Interviewer: The target is a bacterial phosphoheptose isomerase, and the site mixes exposed hydrophobic side chains with charges of both signs, across helices and loops. How does a nanobody satisfy both kinds of chemistry?

The target sequence is: MPISTQEQAERYARDLFQRSLALKARMLEGAYMAQLASMGQVIANALAAGNKLLLCGNGGSAADAQHLAAELLVRLRSHINRPGLPAMSLAMDASAMTACGNDYSYAAYYGRMVQALGVAGDVLLGITTSGRSPNVLHALEQGRKQGLITMGLLGGDGGPALALCDHALVVPDKETGRVQEMHITAGHVLMELTEEFLLTQGYIEAEG

The starting nanobody is: EVQLVESGGGLVQAGGSLRLSCVASGIILDGNLLAWYRQPPGNERDWVATIIDDRLAYADSVKGRFTVSRDNAKNTLYLQMNSLEPEDTATYYCWDLREDIWGQGTLVTVSS

Here is the predicted structure of the unmutated complex.
């Protein structure tokens, strides 16, 4: 139904919020919270061991990767002042992206970044709403080969990415926008859990 | 030089079974992510199943009915398809992630 009135636009907006709410409510059931808790602990353990978090995705999922990396690099919660924690979004160097796209392929870019920057024991978080993004698949495959812990924020049925992940959260929806809303929600949960686990372990202490 | 060749497609009645094979040459399948995709008539290629090492994953539409496996000694990927439905009618392709290569496909037609 085309939107031609203010009332139709309001109903449309309300429907999207309601679908997002319903999806969050659905994810409170089952094993999703246990998966998030496990993933947060794994990330915290890697950071405490001197390893780092690498993140990748496309479009809005690249924005999520960059957003979440900043939460560790700089600051997450205003009442906690602590040193930066090592995290990196792999989509940050435009020169590397254009060179890889020109000389090899765009599909190869994240895998090449993992090969060059990843160290055994690092965590790689691939963010793909479909679970089918070729560049994320190549990154996860390279991570497995190189001894990184592979993680996914996925959607739908998880796609081929699911088999490449040591840990995955599969949002039970196929609509990209709704899945991305859950991905950033889950991502913030992961970052807060990571910070809490590190504080509990004594690896970091709140400064000033 | 590097090839994936699918076989085992054909006509089968609904409720029937079929086993597809994908033989690789010029590459070693062990340790690679291998997948089956299918392209229904007039539609885009859809993911069906994936195998890497001891991990398996399946599209929701085929869970419980299809089983992916491999035989490393024969360098062959398999897809066992049971309880076939007319909606499973498609050309089935195998795919190797590392080399990013596809086979030529094998046609499966499921009649009602």
């Amino acid at each position: 139904m085309p939107i031609s009135t203010q009332e139709q636009a309001e109903r449309y907006a309300r429907d999207l919020f309601q679908r997002s709410l319903a999806l969050k409510a659905r994810m409170l059931e089952g094993a999703y919270m246990a998966q998030l808790a496990s993933m947060g602990q794994v990330i915290a353990n890697a950071l405490a061991a001197g390893n780092k978090l690498l993140l990748c995705g496309n479009g809005g999922s690249a924005a999520d990767a960059q957003h979440l990396a900043a939460e560790l690099l700089v600051r997450l919660r205003s009442h906690i002042n602590r040193p930066g924690l090592p995290a990196m979004s792999l989509a940050m160097d435009a020169s590397a992206m254009t060179a890889c796209g020109n000389d090899y392929s765009y599909a190869a870019y994240y895998g090449r970044m993992v090969q060059a920057l990843g160290v055994a024991g690092d965590v790689l978080l691939g963010i793909t709403t479909s679970g089918r993004s070729p560049n994320v698949l190549h990154a996860l495959e390279q991570g497995r080969k190189q001894g990184l812990i592979t993680m996914g924020l996925l959607g739908g049925d998880g796609g081929p990415a699911l088999a490449l992940c040591d840990h995955a959260l599969v949002v039970p929806d196929k609509e990209t926008g709704r899945v991305q809303e859950m991905h950033i929600t889950a991502g913030h949960v992961l970052m807060e859990l990571t910070e809490e686990f590190l504080l509990t372990q004594g690896y970091i202490e709140a400064e000033g | 030089e590097v090839q994936l060749v699918e076989s085992g497609g054909g006509l089968v009645q609904a409720g029937g079974s079929l086993r597809l094979s994908c033989v690789a040459s010029g590459i070693i399948l062990d340790g690679n992510l291998l997948a089956w995709y299918r392209q229904p008539p007039g539609n885009e290629r859809d993911w069906v199943a994936t195998i890497i090492d001891d991990r398996l994953a399946y599209a929701d539409s085929v869970k419980g009915r299809f089983t992916v496996s491999r035989d490393n000694a024969k360098n062959t990927l398999y897809l066992q398809m049971n309880s076939l439905e007319p909606e499973d009618t498609a050309t089935y392709y195998c795919w190797d992630l590392r080399e990013d290569i596809w086979g030529q496909g094998t046609l499966v037609t499921v009649s009602s």

Designer: We can examine that one replacement at a time, comparing each variant with the incumbent, the best design so far. Every structure and binding outcome here is computed, not measured. Numbering is sequential along each chain, without an antibody scheme.

Interviewer: What is the expected binding outcome of D53L, in CDR2?

Designer: Probably diminished binding. The binder's Asp53 forms a salt bridge with the target's Arg144, which leucine only grazes. Losing that charge pair is the likely cost.

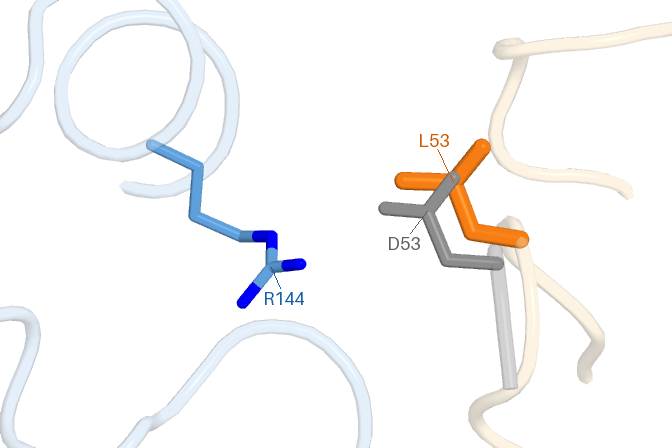
D53L beside the target's Arg144, with the old side chain gray, the new one orange and target residues blue. Here and below, any dashes link polar atoms that lie close in one sampled model; only those that persist from model to model count as bonds in the text.

Interviewer: Suppose someone swaps in L97I, in CDR3. Is that an upgrade?

Designer: No, a large predicted downgrade. Leu97 rests against the target's helical Leu137, His138 and Glu141, whereas the isoleucine variant has no reliable placement on the target. Branching nearer the backbone may spoil the fit.

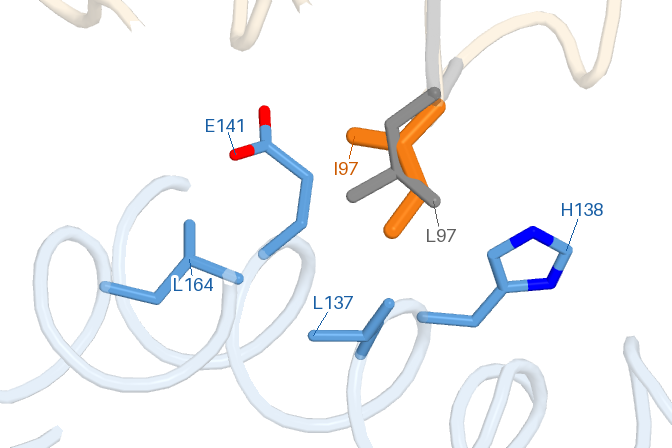
L97I with the target's Leu137, His138, Glu141 and Leu164.

Interviewer: What consequence does R55G, in CDR2, have for binding?

Designer: Predicted binding becomes weaker. Arg55 hydrogen-bonds to the backbone of the target's Ala163 and Cys165 and pairs with its Asp166. Glycine merely brushes Ala163. Those links seem worth the cost of placing arginine near the target's positive Arg144.

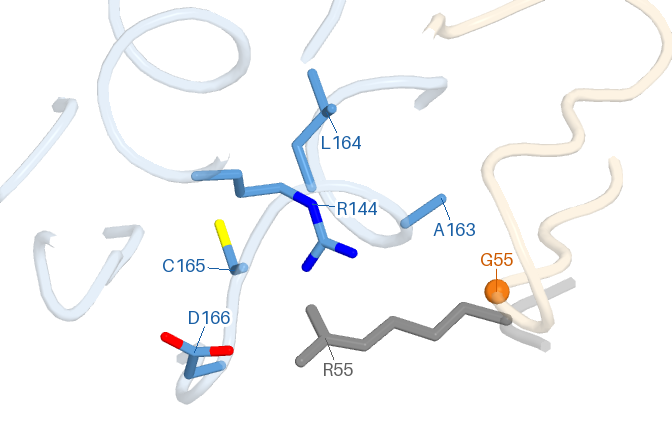
R55G with the target's Arg144, Ala163, Cys165 and Asp166.

Interviewer: Does L33I, in CDR1, leave binding intact?

Designer: No, it is predicted to impair binding severely. Leu33 lies against the target's Leu164, but with isoleucine no convincing complex emerges. Shape presumably matters, since the two are equally large and similarly hydrophobic.

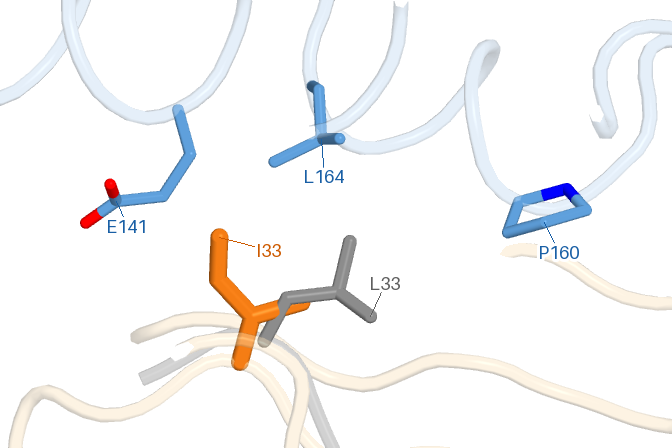
L33I with the target's Glu141, Pro160 and Leu164.

Interviewer: Does L33W tend to improve or spoil binding?

Designer: Neither, by prediction, so the incumbent stays. Tryptophan trades Leu164 for the target's Leu137, His138 and Glu141, hydrogen-bonding to the last. The binder shifts, its Asp46 gaining a salt bridge to Lys174 while its Asp53 loses the one to Arg144. Gains and losses appear to cancel.

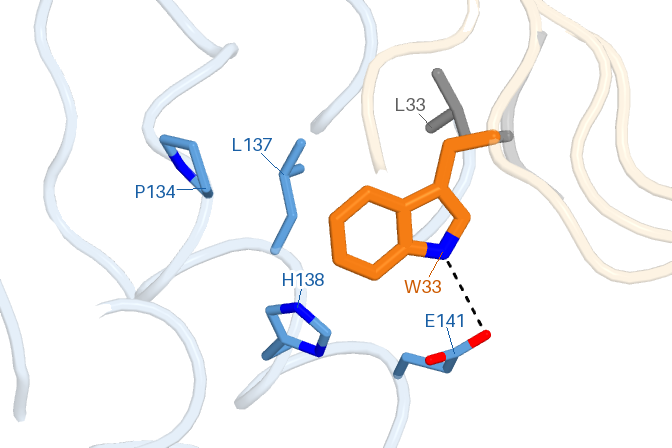
L33W, with the old binder laid onto the new pose, near the target's Pro134, Leu137, His138 and Glu141.

Interviewer: What is expected of A57D, in CDR2?

Designer: Probably much diminished binding. Ala57 lightly touches the target's Gly159, Leu162 and Ala163. Aspartate gains a hydrogen bond to the Ala163 backbone, but the binder's Arg55 loses its salt bridge with Asp166. That loss, and a charge on a largely nonpolar patch, may outweigh the new bond.

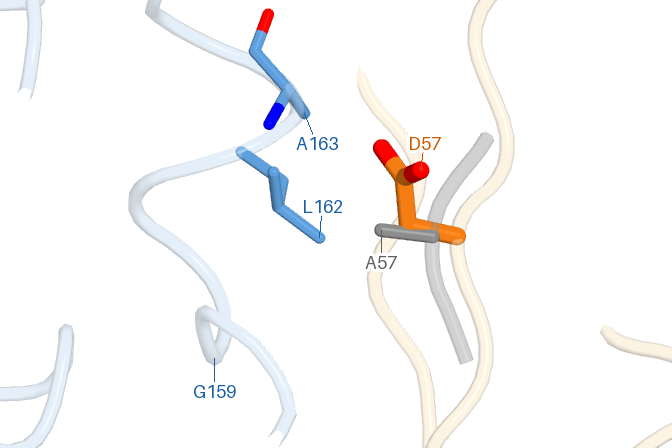
A57D with the target's Gly159, Leu162 and Ala163.

Interviewer: Would R98G, in CDR3, be an upgrade?

Designer: Yes, a predicted upgrade, and this variant becomes the incumbent. Arg98 pairs with the target's Glu141 but sits near its positive Lys145. Glycine gives up the salt bridge and hardly contacts Glu141. Relief from repulsion may explain the gain, as may a more flexible loop.

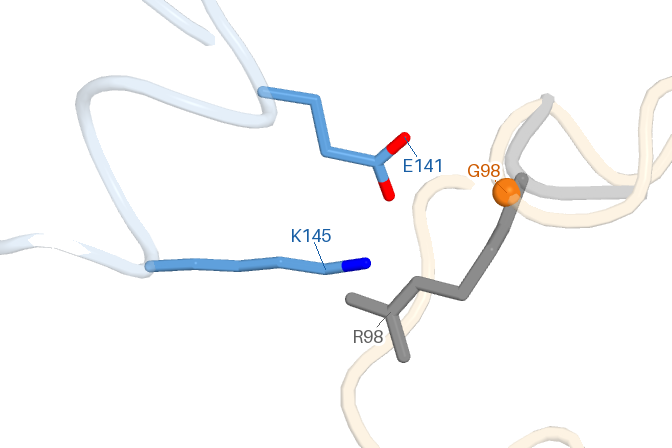
R98G with the target's Glu141 and Lys145.

Interviewer: With Gly98 in place, what consequence does W95M have?

Designer: Modelled binding becomes weaker. Trp95, in CDR3, covers the target's Leu137, while methionine makes no lasting contact. The binder's Leu97 also loses Leu137, so the broad ring may support its neighbour too.

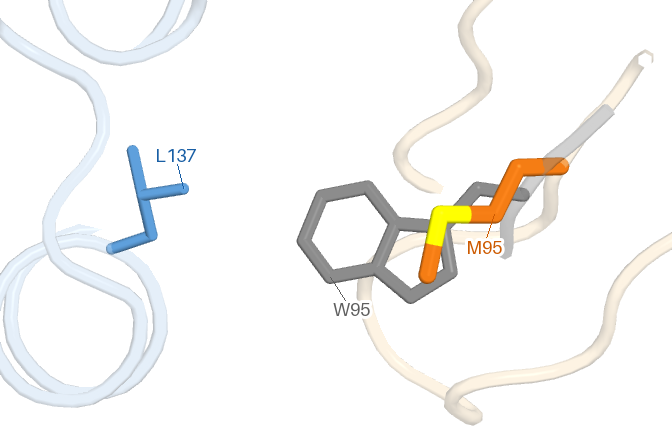
W95M with the target's Leu137.

Interviewer: Does T50Y, in CDR2, leave binding intact?

Designer: No, it badly impairs predicted binding. Thr50 just reaches the target's Pro160 and Ala163, and tyrosine leaves the binder without a dependable pose. There is probably too little room for a ring.

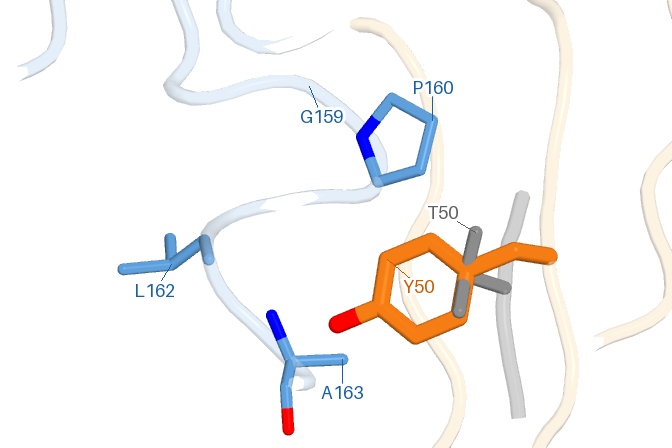
T50Y with the target's Gly159, Pro160, Leu162 and Ala163.

Interviewer: Does L97V tend to improve or spoil binding?

Designer: It is predicted to spoil it greatly. Valine makes a backbone hydrogen bond with the target's His138 but loses leucine's packing against Leu137, His138 and Glu141. Like isoleucine, it branches at the first side-chain carbon, which suggests this helix needs leucine's more distant fork.

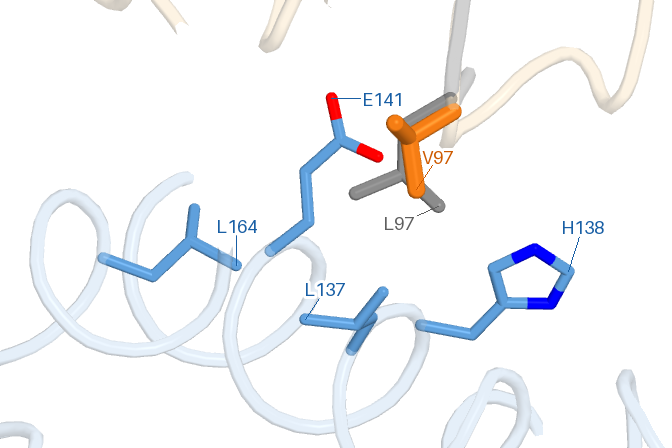
L97V with the target's Leu137, His138, Glu141 and Leu164.

Interviewer: What binding outcome is expected for I52W, in CDR2?

Designer: Probably diminished binding. Ile52 nestles against the target's Arg144 and Ala163. Tryptophan keeps Arg144 and exchanges Ala163 for Leu164, but the binder's Asp53 loses its salt bridge. The bulky ring may disturb that pairing.

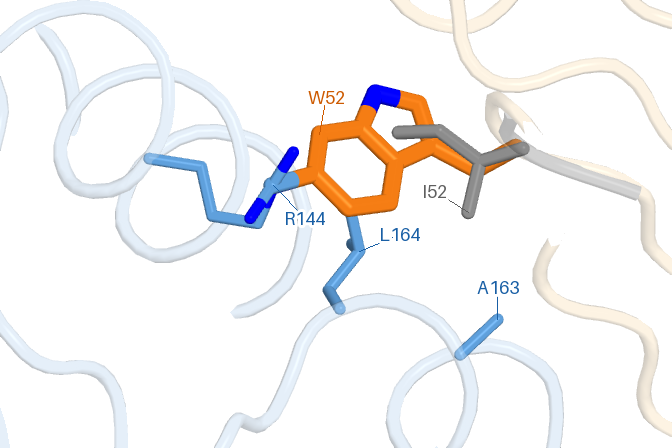
I52W with the target's Arg144, Ala163 and Leu164.

Interviewer: Suppose D100Q goes into CDR3. Is that an upgrade?

Designer: No, a predicted downgrade. Asp100 leans on the target's His138, and glutamine hydrogen-bonds to it instead. The contacts do not explain why that fares worse.

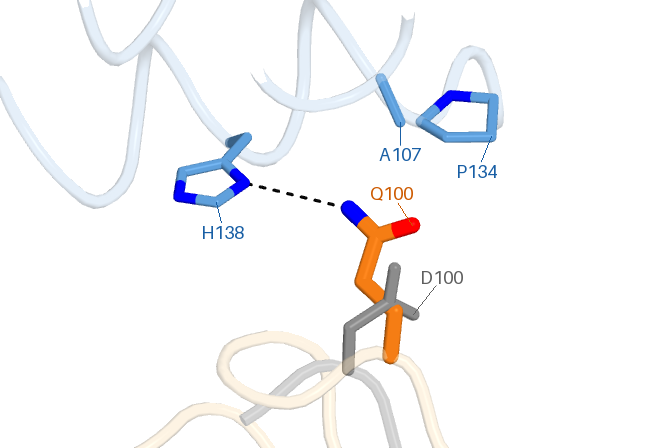
D100Q with the target's Ala107, Pro134 and His138.

Interviewer: What consequence does I52L have?

Designer: Predicted binding becomes stronger, so Leu52 joins Gly98 in the incumbent. Leucine keeps isoleucine's contacts with the target's Arg144 and Ala163 and adds Leu164, which the binder's Leu97 now reaches too. That suggests a better-filled hydrophobic cluster without extra bulk.

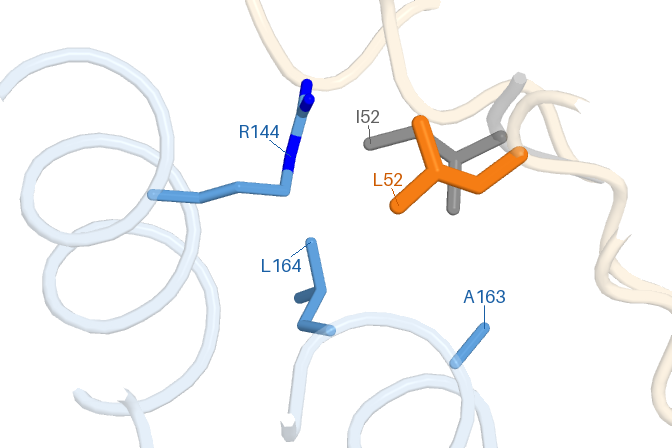
I52L with the target's Arg144, Ala163 and Leu164.

Interviewer: Does L52H leave binding intact?

Designer: No, it impairs computed binding. Histidine hydrogen-bonds to the target's Arg144 and retains Leu164, but lets go of Ala163. The binder's Arg55 loses its bond to Ala163, and its Leu97 loses Leu164. As with tryptophan, a ring seems to fit less well than an aliphatic chain.

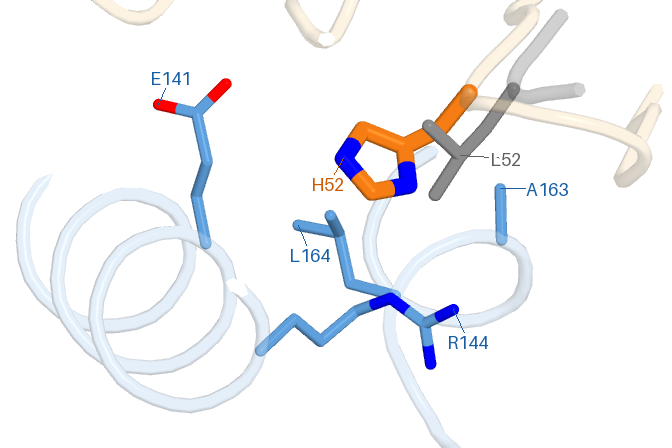
L52H with the target's Glu141, Arg144, Ala163 and Leu164.

Interviewer: Does L33Y tend to improve or spoil binding?

Designer: It tends to improve predicted binding, and Tyr33 is carried forward. Tyrosine preserves leucine's contact with the target's Leu164, then adds packing against Pro160 and a hydrogen bond to its backbone. It appears to extend the interface without the shift seen with tryptophan.

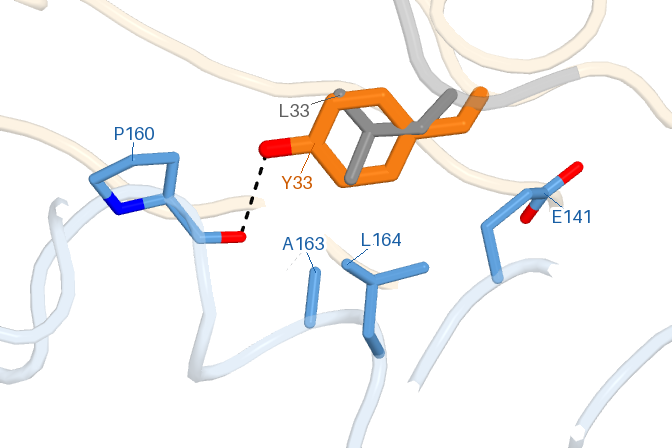
L33Y with the target's Glu141, Pro160, Ala163 and Leu164.

Interviewer: What is the expected outcome of Y33A?

Designer: Probably diminished binding. Alanine only skims the target's Glu141, Arg144 and Leu164, losing tyrosine's hold on Pro160. The binder's Asn32 gains a hydrogen bond to Lys145, apparently too little to compensate.

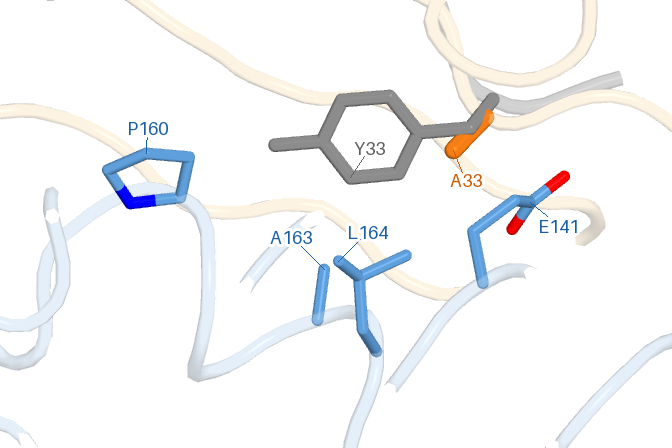
Y33A with the target's Glu141, Pro160, Ala163 and Leu164.

Interviewer: Which design comes out best overall?

Designer: The one carrying R98G, I52L and L33Y. It is predicted to bind far better than the start, with a confidently modelled interface.

Its sequence is: EVQLVESGGGLVQAGGSLRLSCVASGIILDGNYLAWYRQPPGNERDWVATILDDRLAYADSVKGRFTVSRDNAKNTLYLQMNSLEPEDTATYYCWDLGEDIWGQGTLVTVSS

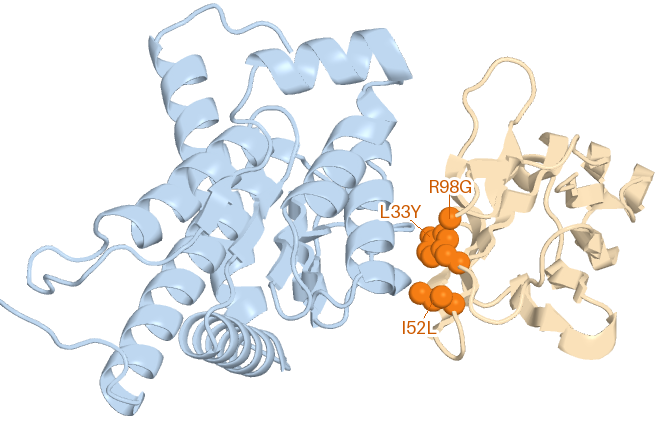
The whole final complex, target pale blue and binder pale orange, with side chains that differ from the start as orange spheres.

Interviewer: So what does this target want from a binder?

Designer: The predictions favor a closely fitted hydrophobic cluster around the target's Leu164, made of the binder's Tyr33, Leu52 and Leu97. Tyr33 also bonds to the backbone of the target's Pro160, while the binder's Trp95 covers Leu137 and its Asp100 meets His138.

At the edge, they favor arginine at binder position 55, linking to the target's backbone and Asp166. Aspartate is preferred to leucine at 53, although its salt bridge is not among the final contacts. The framework's Trp47, Asp46 and Asp60 also touch the target's loops, but no variant tests them.

On the binder, the predictions argue against isoleucine or alanine at 33, isoleucine or valine at 97, rings at 50 and 52, aspartate at 57, and arginine at 98, beside the target's Lys145. An added hydrogen bond or salt bridge is not enough by itself: the models favor one that leaves the surrounding packing intact and brings no repulsion with it.